Scientist: The target is a YdhG-like domain-containing protein. Every structure and binding outcome here is computed, not measured.

Target sequence: MDKSKIQFKTIDDYIAPFPKNVRNILKELRLAIKETAPKVEETISYGIPTFDLNGRHLVHFAAYKNHIGFYPTQSGIQTFKNDLSSFKTSTGTIQFPLNKPIPFDLIKKIVKFRVKETESRKE

Starting binder: SDKELQLLFSEDIITGVAKDIAEEYGAKLGYAYLKKNLTNNMKEAKEYEKKNGVTFEVSIDELYDKTMEEFKEFLKELEANQ

What does E24L+K36Y do to the binder?

Colleague: Predicted affinity falls. E24, on helix 1, lies against target Y64 and H67 and hydrogen-bonds to N66 and H67. Leucine cannot make those bonds and only grazes target F18 in a shifted pose. Binder D2 and E23 also lose polar contacts, while position 36, on helix 2, brushes target Q7 either way.

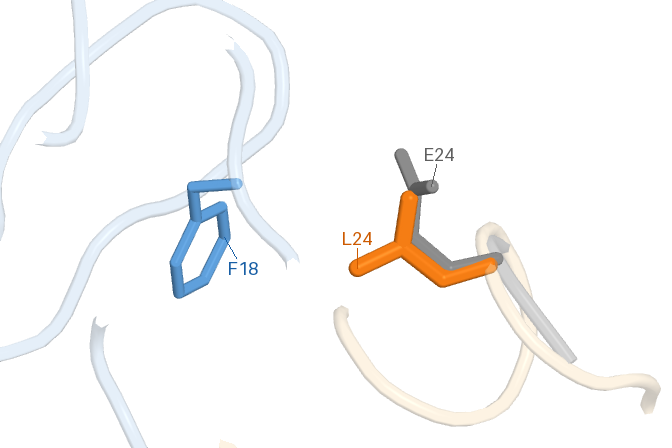
E24L near target F18, with the old binder overlaid on the new pose, the old side chain gray, the new one orange and the target's residues blue. Here and below, any dashes link polar atoms that lie close in one sampled model; the text follows the consensus of the predictions, so the two can differ.

Scientist: What about Y25Q, on helix 1?

Colleague: Predicted binding is about the same, so the parent sequence stays. Tyrosine rests on target Y64 and K65 and hydrogen-bonds to the K65 backbone, whereas glutamine hardly reaches Y64. Those contacts appear dispensable here.

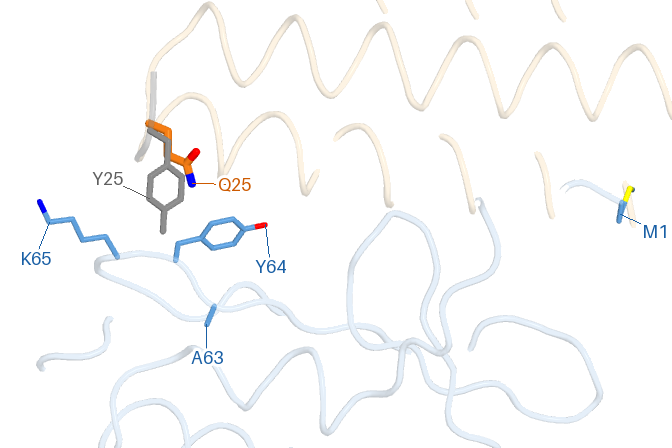
Y25Q beside target A63, Y64 and K65.

Scientist: And D2E, at the start of that helix?

Colleague: Predicted affinity holds steady. Aspartate forms salt bridges with target R56 and R121. The longer glutamate keeps the charge but pairs only with R56, also lying against it.

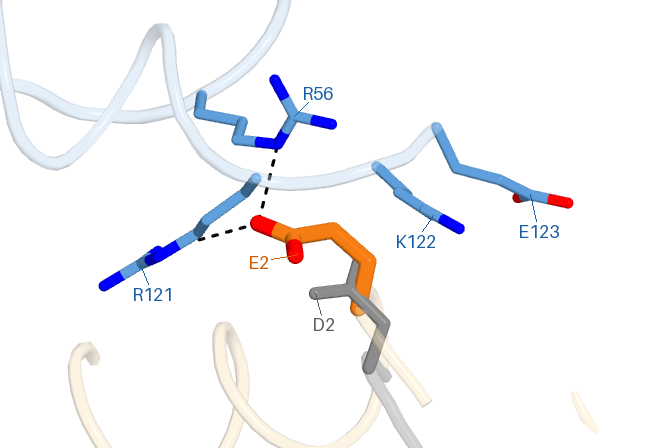
D2E near target R56, R121, K122 and E123.

Scientist: How does the design with D12L+V17W fare?

Colleague: Predicted affinity falls sharply, and no reliable pose emerges. In the parent sequence, V17 sits on target Y71 from the middle of helix 1, while D12 skims target Q74 and T91. Tryptophan may be too bulky, but the mutations' effects cannot be separated.

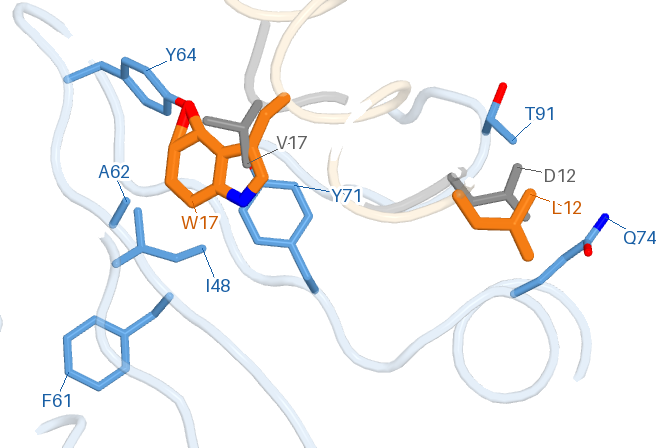
D12L+V17W with target I48, Y64, Y71, Q74 and T91.

Scientist: What does E24L do alone?

Colleague: It is expected to reduce affinity. Leucine still touches target Y64 but gives up the hydrogen bonds to N66 and H67. Binder E23 also loses its bond to target Q95, and binder Y25 its packing against target K65. This polar patch seems a poor home for a hydrophobic side chain.

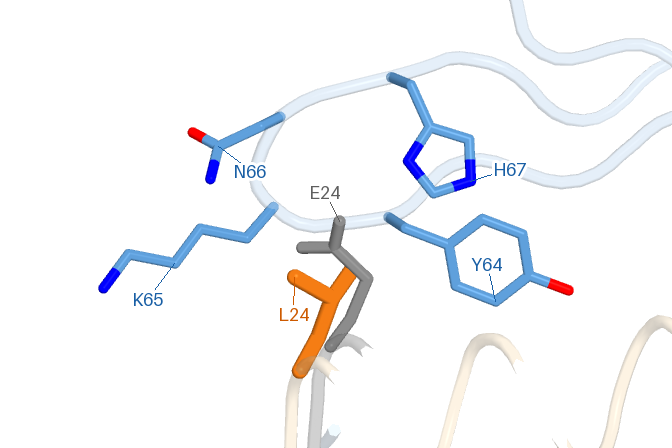
E24L beside target Y64, K65, N66 and H67.

Scientist: And its neighbor, E23Q?

Colleague: Predicted binding is essentially unchanged. The neutral amide keeps the hydrogen bond to target Q95 but loses the salt bridge to K88, suggesting that this charge pair adds little.

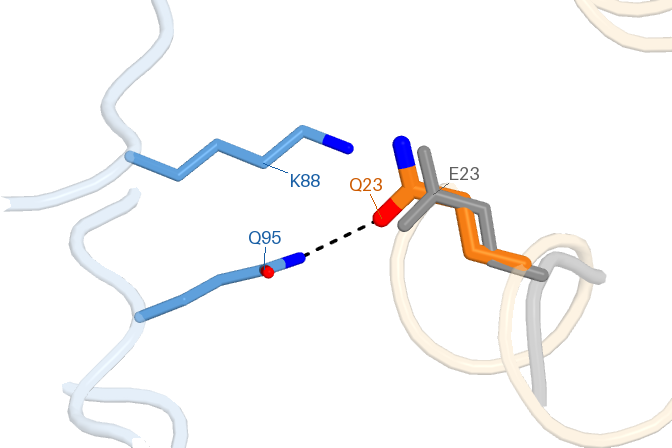
E23Q with target K88 and Q95.

Scientist: What happens with F9E, also on helix 1?

Colleague: Predicted affinity rises, and this becomes the parent sequence. Phenylalanine has no consistent partner, whereas glutamate forms a salt bridge with target R121, replacing the one from binder D2. Binder D12 also settles against target T91. An acid plausibly suits this basic neighborhood better than an idle aromatic ring.

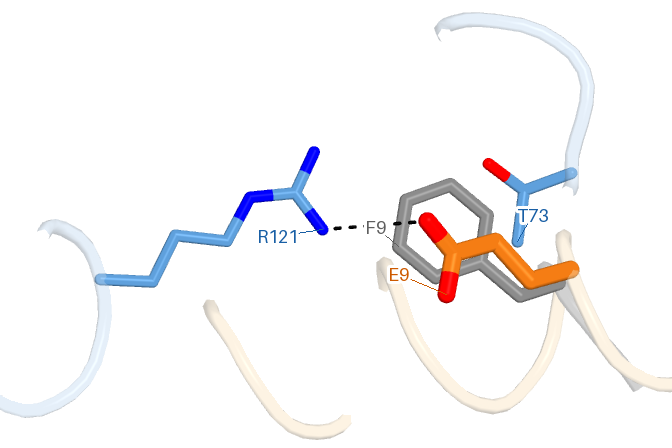
F9E near target T73 and R121.

Scientist: How about V17S+N37D?

Colleague: Predicted binding is far weaker, with no dependable pose to interpret. V17 offers target Y71 a nonpolar surface that small, polar serine would probably not replace. N37, on helix 2, only grazes target Y46, so position 17 is the likelier cause, though it is not isolated.

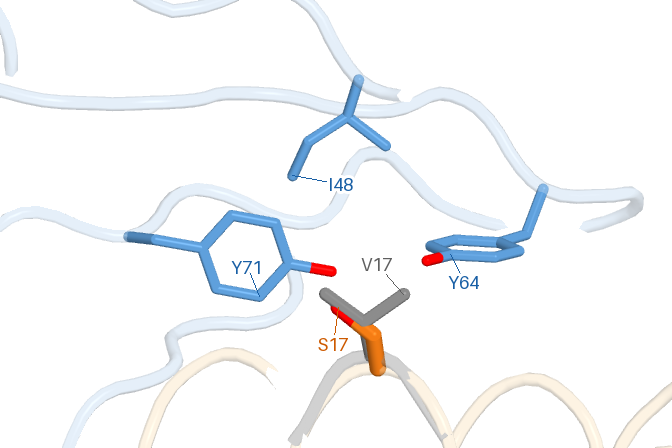
V17S among target I48, Y64 and Y71.

Scientist: What does E24S give?

Colleague: Predicted affinity increases, and serine joins the parent sequence. It only brushes target Y64, K65 and H67, giving up glutamate's packing and its hydrogen bonds to H67 and the N66 backbone. The contacts do not explain the gain, although a small polar residue may be easier to accommodate.

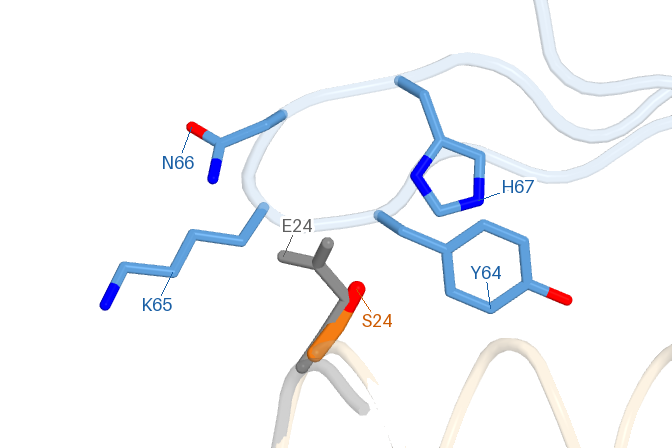
E24S beside target Y64, K65, N66 and H67.

Scientist: And E9A+D20E, both on helix 1?

Colleague: That pair is expected to reduce affinity greatly. Alanine removes the salt bridge to target R121. D20 hydrogen-bonds to target H67, Y71 and Q95; the longer glutamate loses the Y71 bond, and binder E23 loses its own to Q95. Both the missing charge and the disturbed network could contribute.

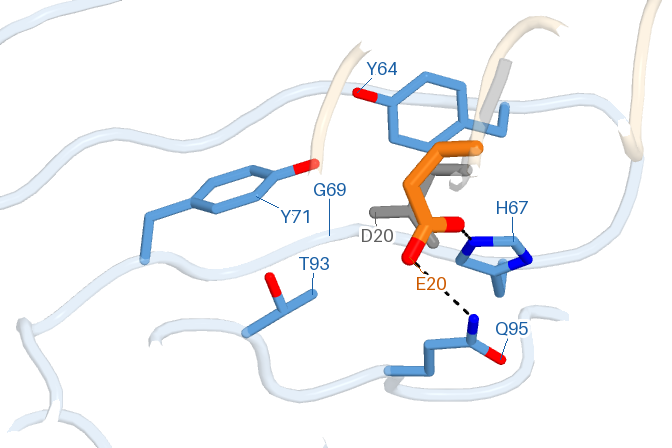
D20E with target Y64, H67, Y71 and Q95.

Scientist: What about I14V, in the middle of that helix?

Colleague: There is little change in predicted affinity. Both branched side chains rest on target Y46, so the shorter one seems sufficient, even though binder S10 loses its hydrogen bond to that tyrosine. The parent sequence keeps isoleucine.

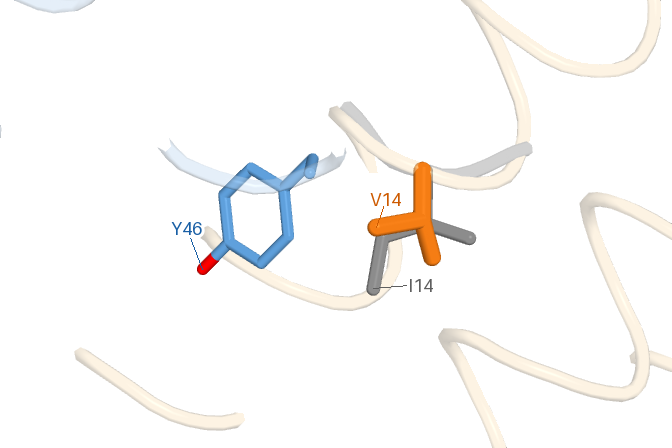
I14V beside target Y46.

Scientist: How does Q6E+Y25L compare?

Colleague: Predicted affinity decreases. Position 6, early in helix 1, turns a glancing contact with target R56 into a salt bridge, but L25 loses tyrosine's hold on target Y64 and the K65 backbone. Since Y25Q sheds similar contacts without cost, that loss is an incomplete explanation.

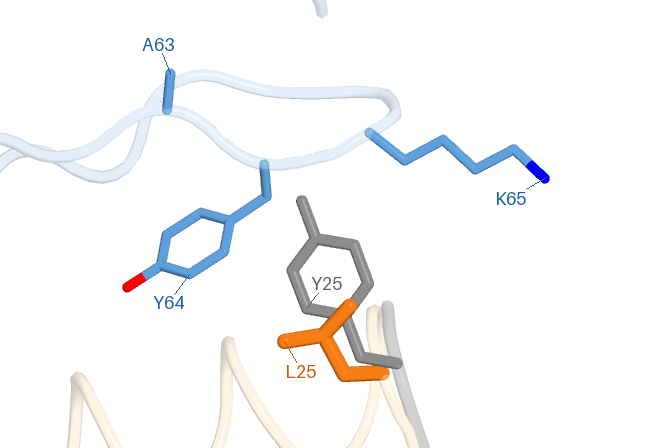
Y25L near target A63, Y64 and K65.

Scientist: What comes of I13T+N41L?

Colleague: Predicted binding is stronger, and both enter the parent sequence. On helix 1, threonine keeps isoleucine's contacts with target H60 and Y71 but leaves Y46, which L41 now just reaches from helix 2, where asparagine has no regular partner. Binder Q6 comes to rest on target R56, and binder D12 hydrogen-bonds to the target G92 backbone. The helix may seat better, but neither mutation can take sole credit.

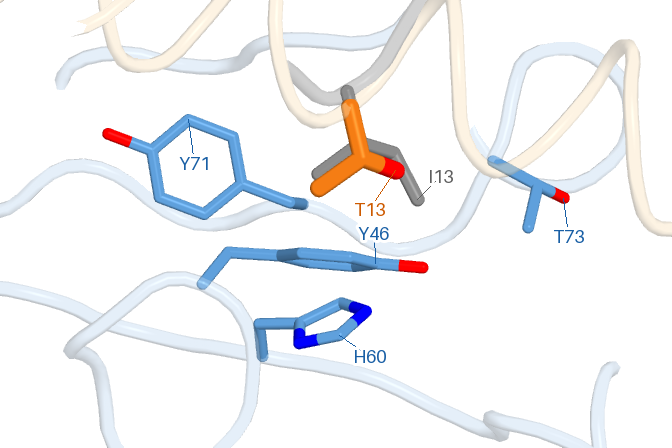
I13T among target Y46, H60, Y71 and T73.

Scientist: And Q6D?

Colleague: Predicted affinity stays level, so Q6 remains. Aspartate still lies against target R56 and adds salt bridges to R56 and R121. Meanwhile, binder D2 trades its R56 bridge for contacts with target R121 and the K122 backbone. The acids may be competing for the same partners.

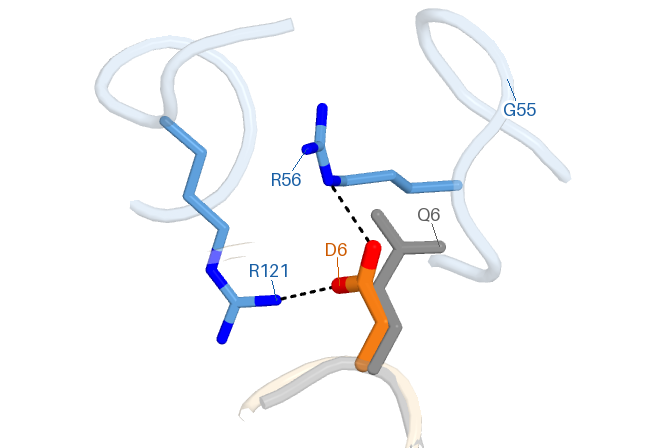
Q6D near target G55, R56 and R121.

Scientist: What does D2E+S24D do?

Colleague: Predicted affinity falls. E2 pairs with target R121 as well as R56. Where serine now simply rests on target Y64, D24 adds hydrogen bonds to target K65, N66 and H67. These richer contacts do not account for the decline. With D2E neutral in an earlier design, the cost of stripping water from a charge at 24 is one possibility.

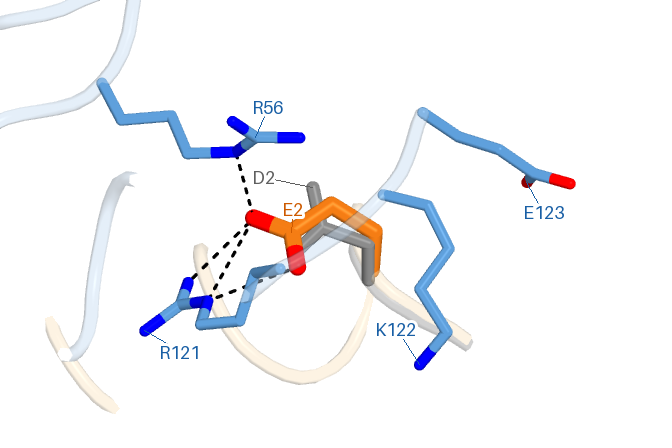
D2E with target R56, R121, K122 and E123.

Scientist: How about S59D, in a binder loop?

Colleague: It leaves predicted binding much as it is. Neither residue makes lasting contact with the target, so the added charge presumably has nothing to engage.

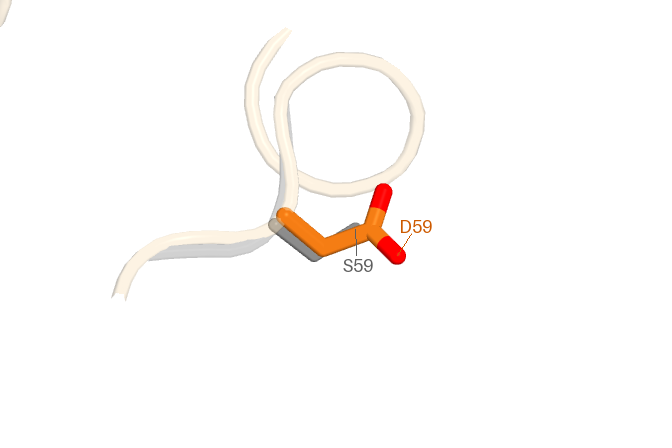
S59D, with no target residue close enough to draw.

Scientist: And the design carrying D20V+Y33I?

Colleague: Predicted binding is weaker. Valine still touches target Y64 but cannot reproduce aspartate's hydrogen bonds to H67, Y71 and Q95. On helix 2, I33 loses tyrosine's packing against target Y46 and its bond to that backbone. Binder D12 and E23 lose hydrogen bonds too, and new contacts from binder T13 and N37 to Y46 apparently fail to compensate.

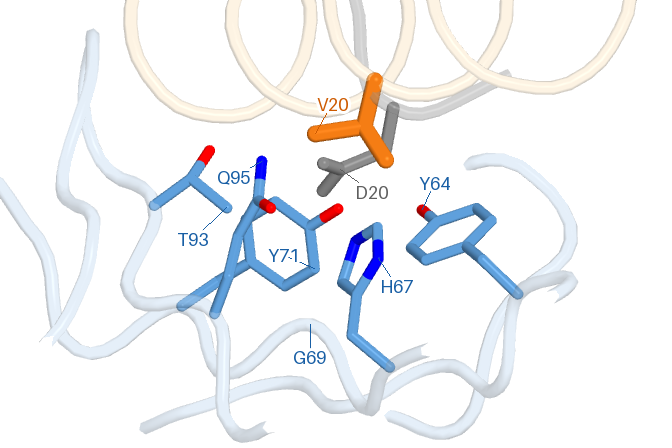
D20V with target Y64, H67, Y71 and Q95.

Scientist: What is the effect of E9D?

Colleague: Predicted affinity hardly moves. In this parent sequence, E9 rests on target T73 without its earlier R121 salt bridge. Aspartate makes both contacts, but binder D12 loses its bond to target G92, perhaps offsetting any benefit.

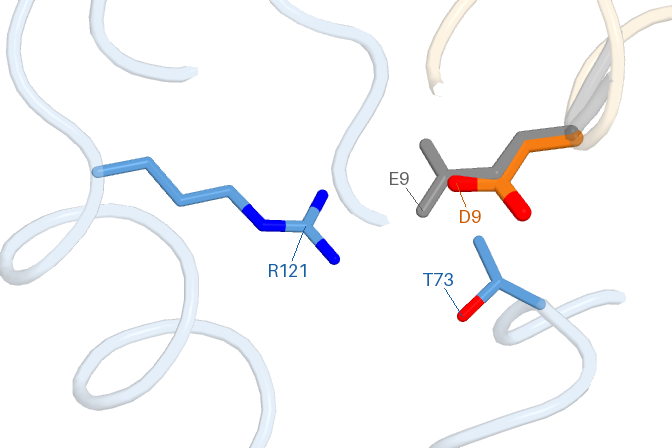
E9D near target T73 and R121.

Scientist: And L5D+N37Y?

Colleague: Predicted binding is comparable, and neither is kept. On helix 1, position 5 exchanges nonpolar contact with target R121 for a salt bridge, while Y37 lies against target Y46, which asparagine only skims. Binder E9 also pairs with target R56, and binder T13 reaches Y46. The contacts leave the lack of gain unexplained.

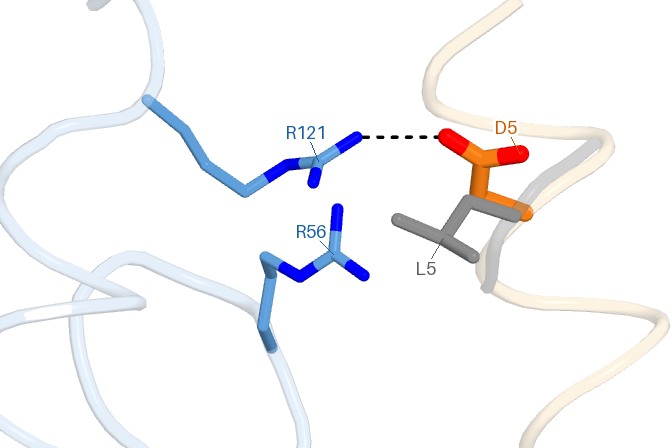
L5D beside target R56 and R121.

Scientist: Which design comes out best overall?

Colleague: The one carrying F9E+I13T+E24S+N41L, whose predicted binding is far stronger than the starting binder's, with a confidently modelled interface.

Its sequence: SDKELQLLESEDTITGVAKDIAESYGAKLGYAYLKKNLTNLMKEAKEYEKKNGVTFEVSIDELYDKTMEEFKEFLKELEANQ

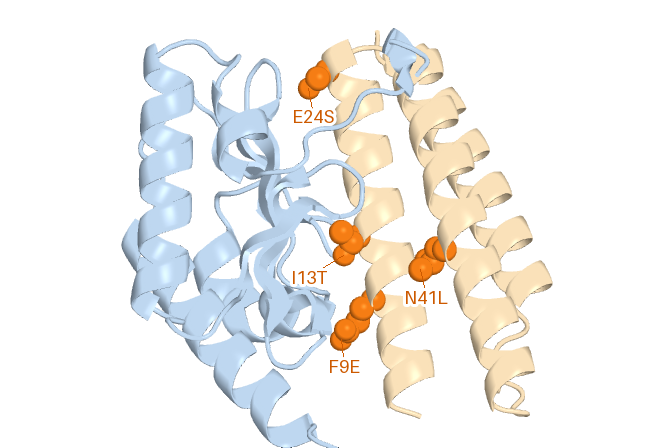
The whole final complex, with the target pale blue, the binder pale orange and the side chains of F9E+I13T+E24S+N41L as orange spheres.

Scientist: So what does this target want from a binder?

Colleague: The predictions favor an interface carried mainly by helix 1, with compact side chains against the target's aromatic residues: T13 on H60 and Y71, isoleucine or valine at 14 on Y46, and V17 on Y71. Binder D20 appears to have the length and polarity to link target H67, Y71 and Q95, while Y33 supports the contact with target Y46 from helix 2. The evidence for 13, 17, 20 and 33 comes only from paired mutations.

They also favor an acid of either length at binder position 9, near target T73 and R121, and a small, neutral, polar serine at 24, beside target Y64. Further acids facing target R56 and R121 bring no clear predicted gain. The designs to avoid are those with leucine at 24 and, less certainly, those with aspartate there, a bulky or small polar residue at 17, or a longer or nonpolar replacement for D20.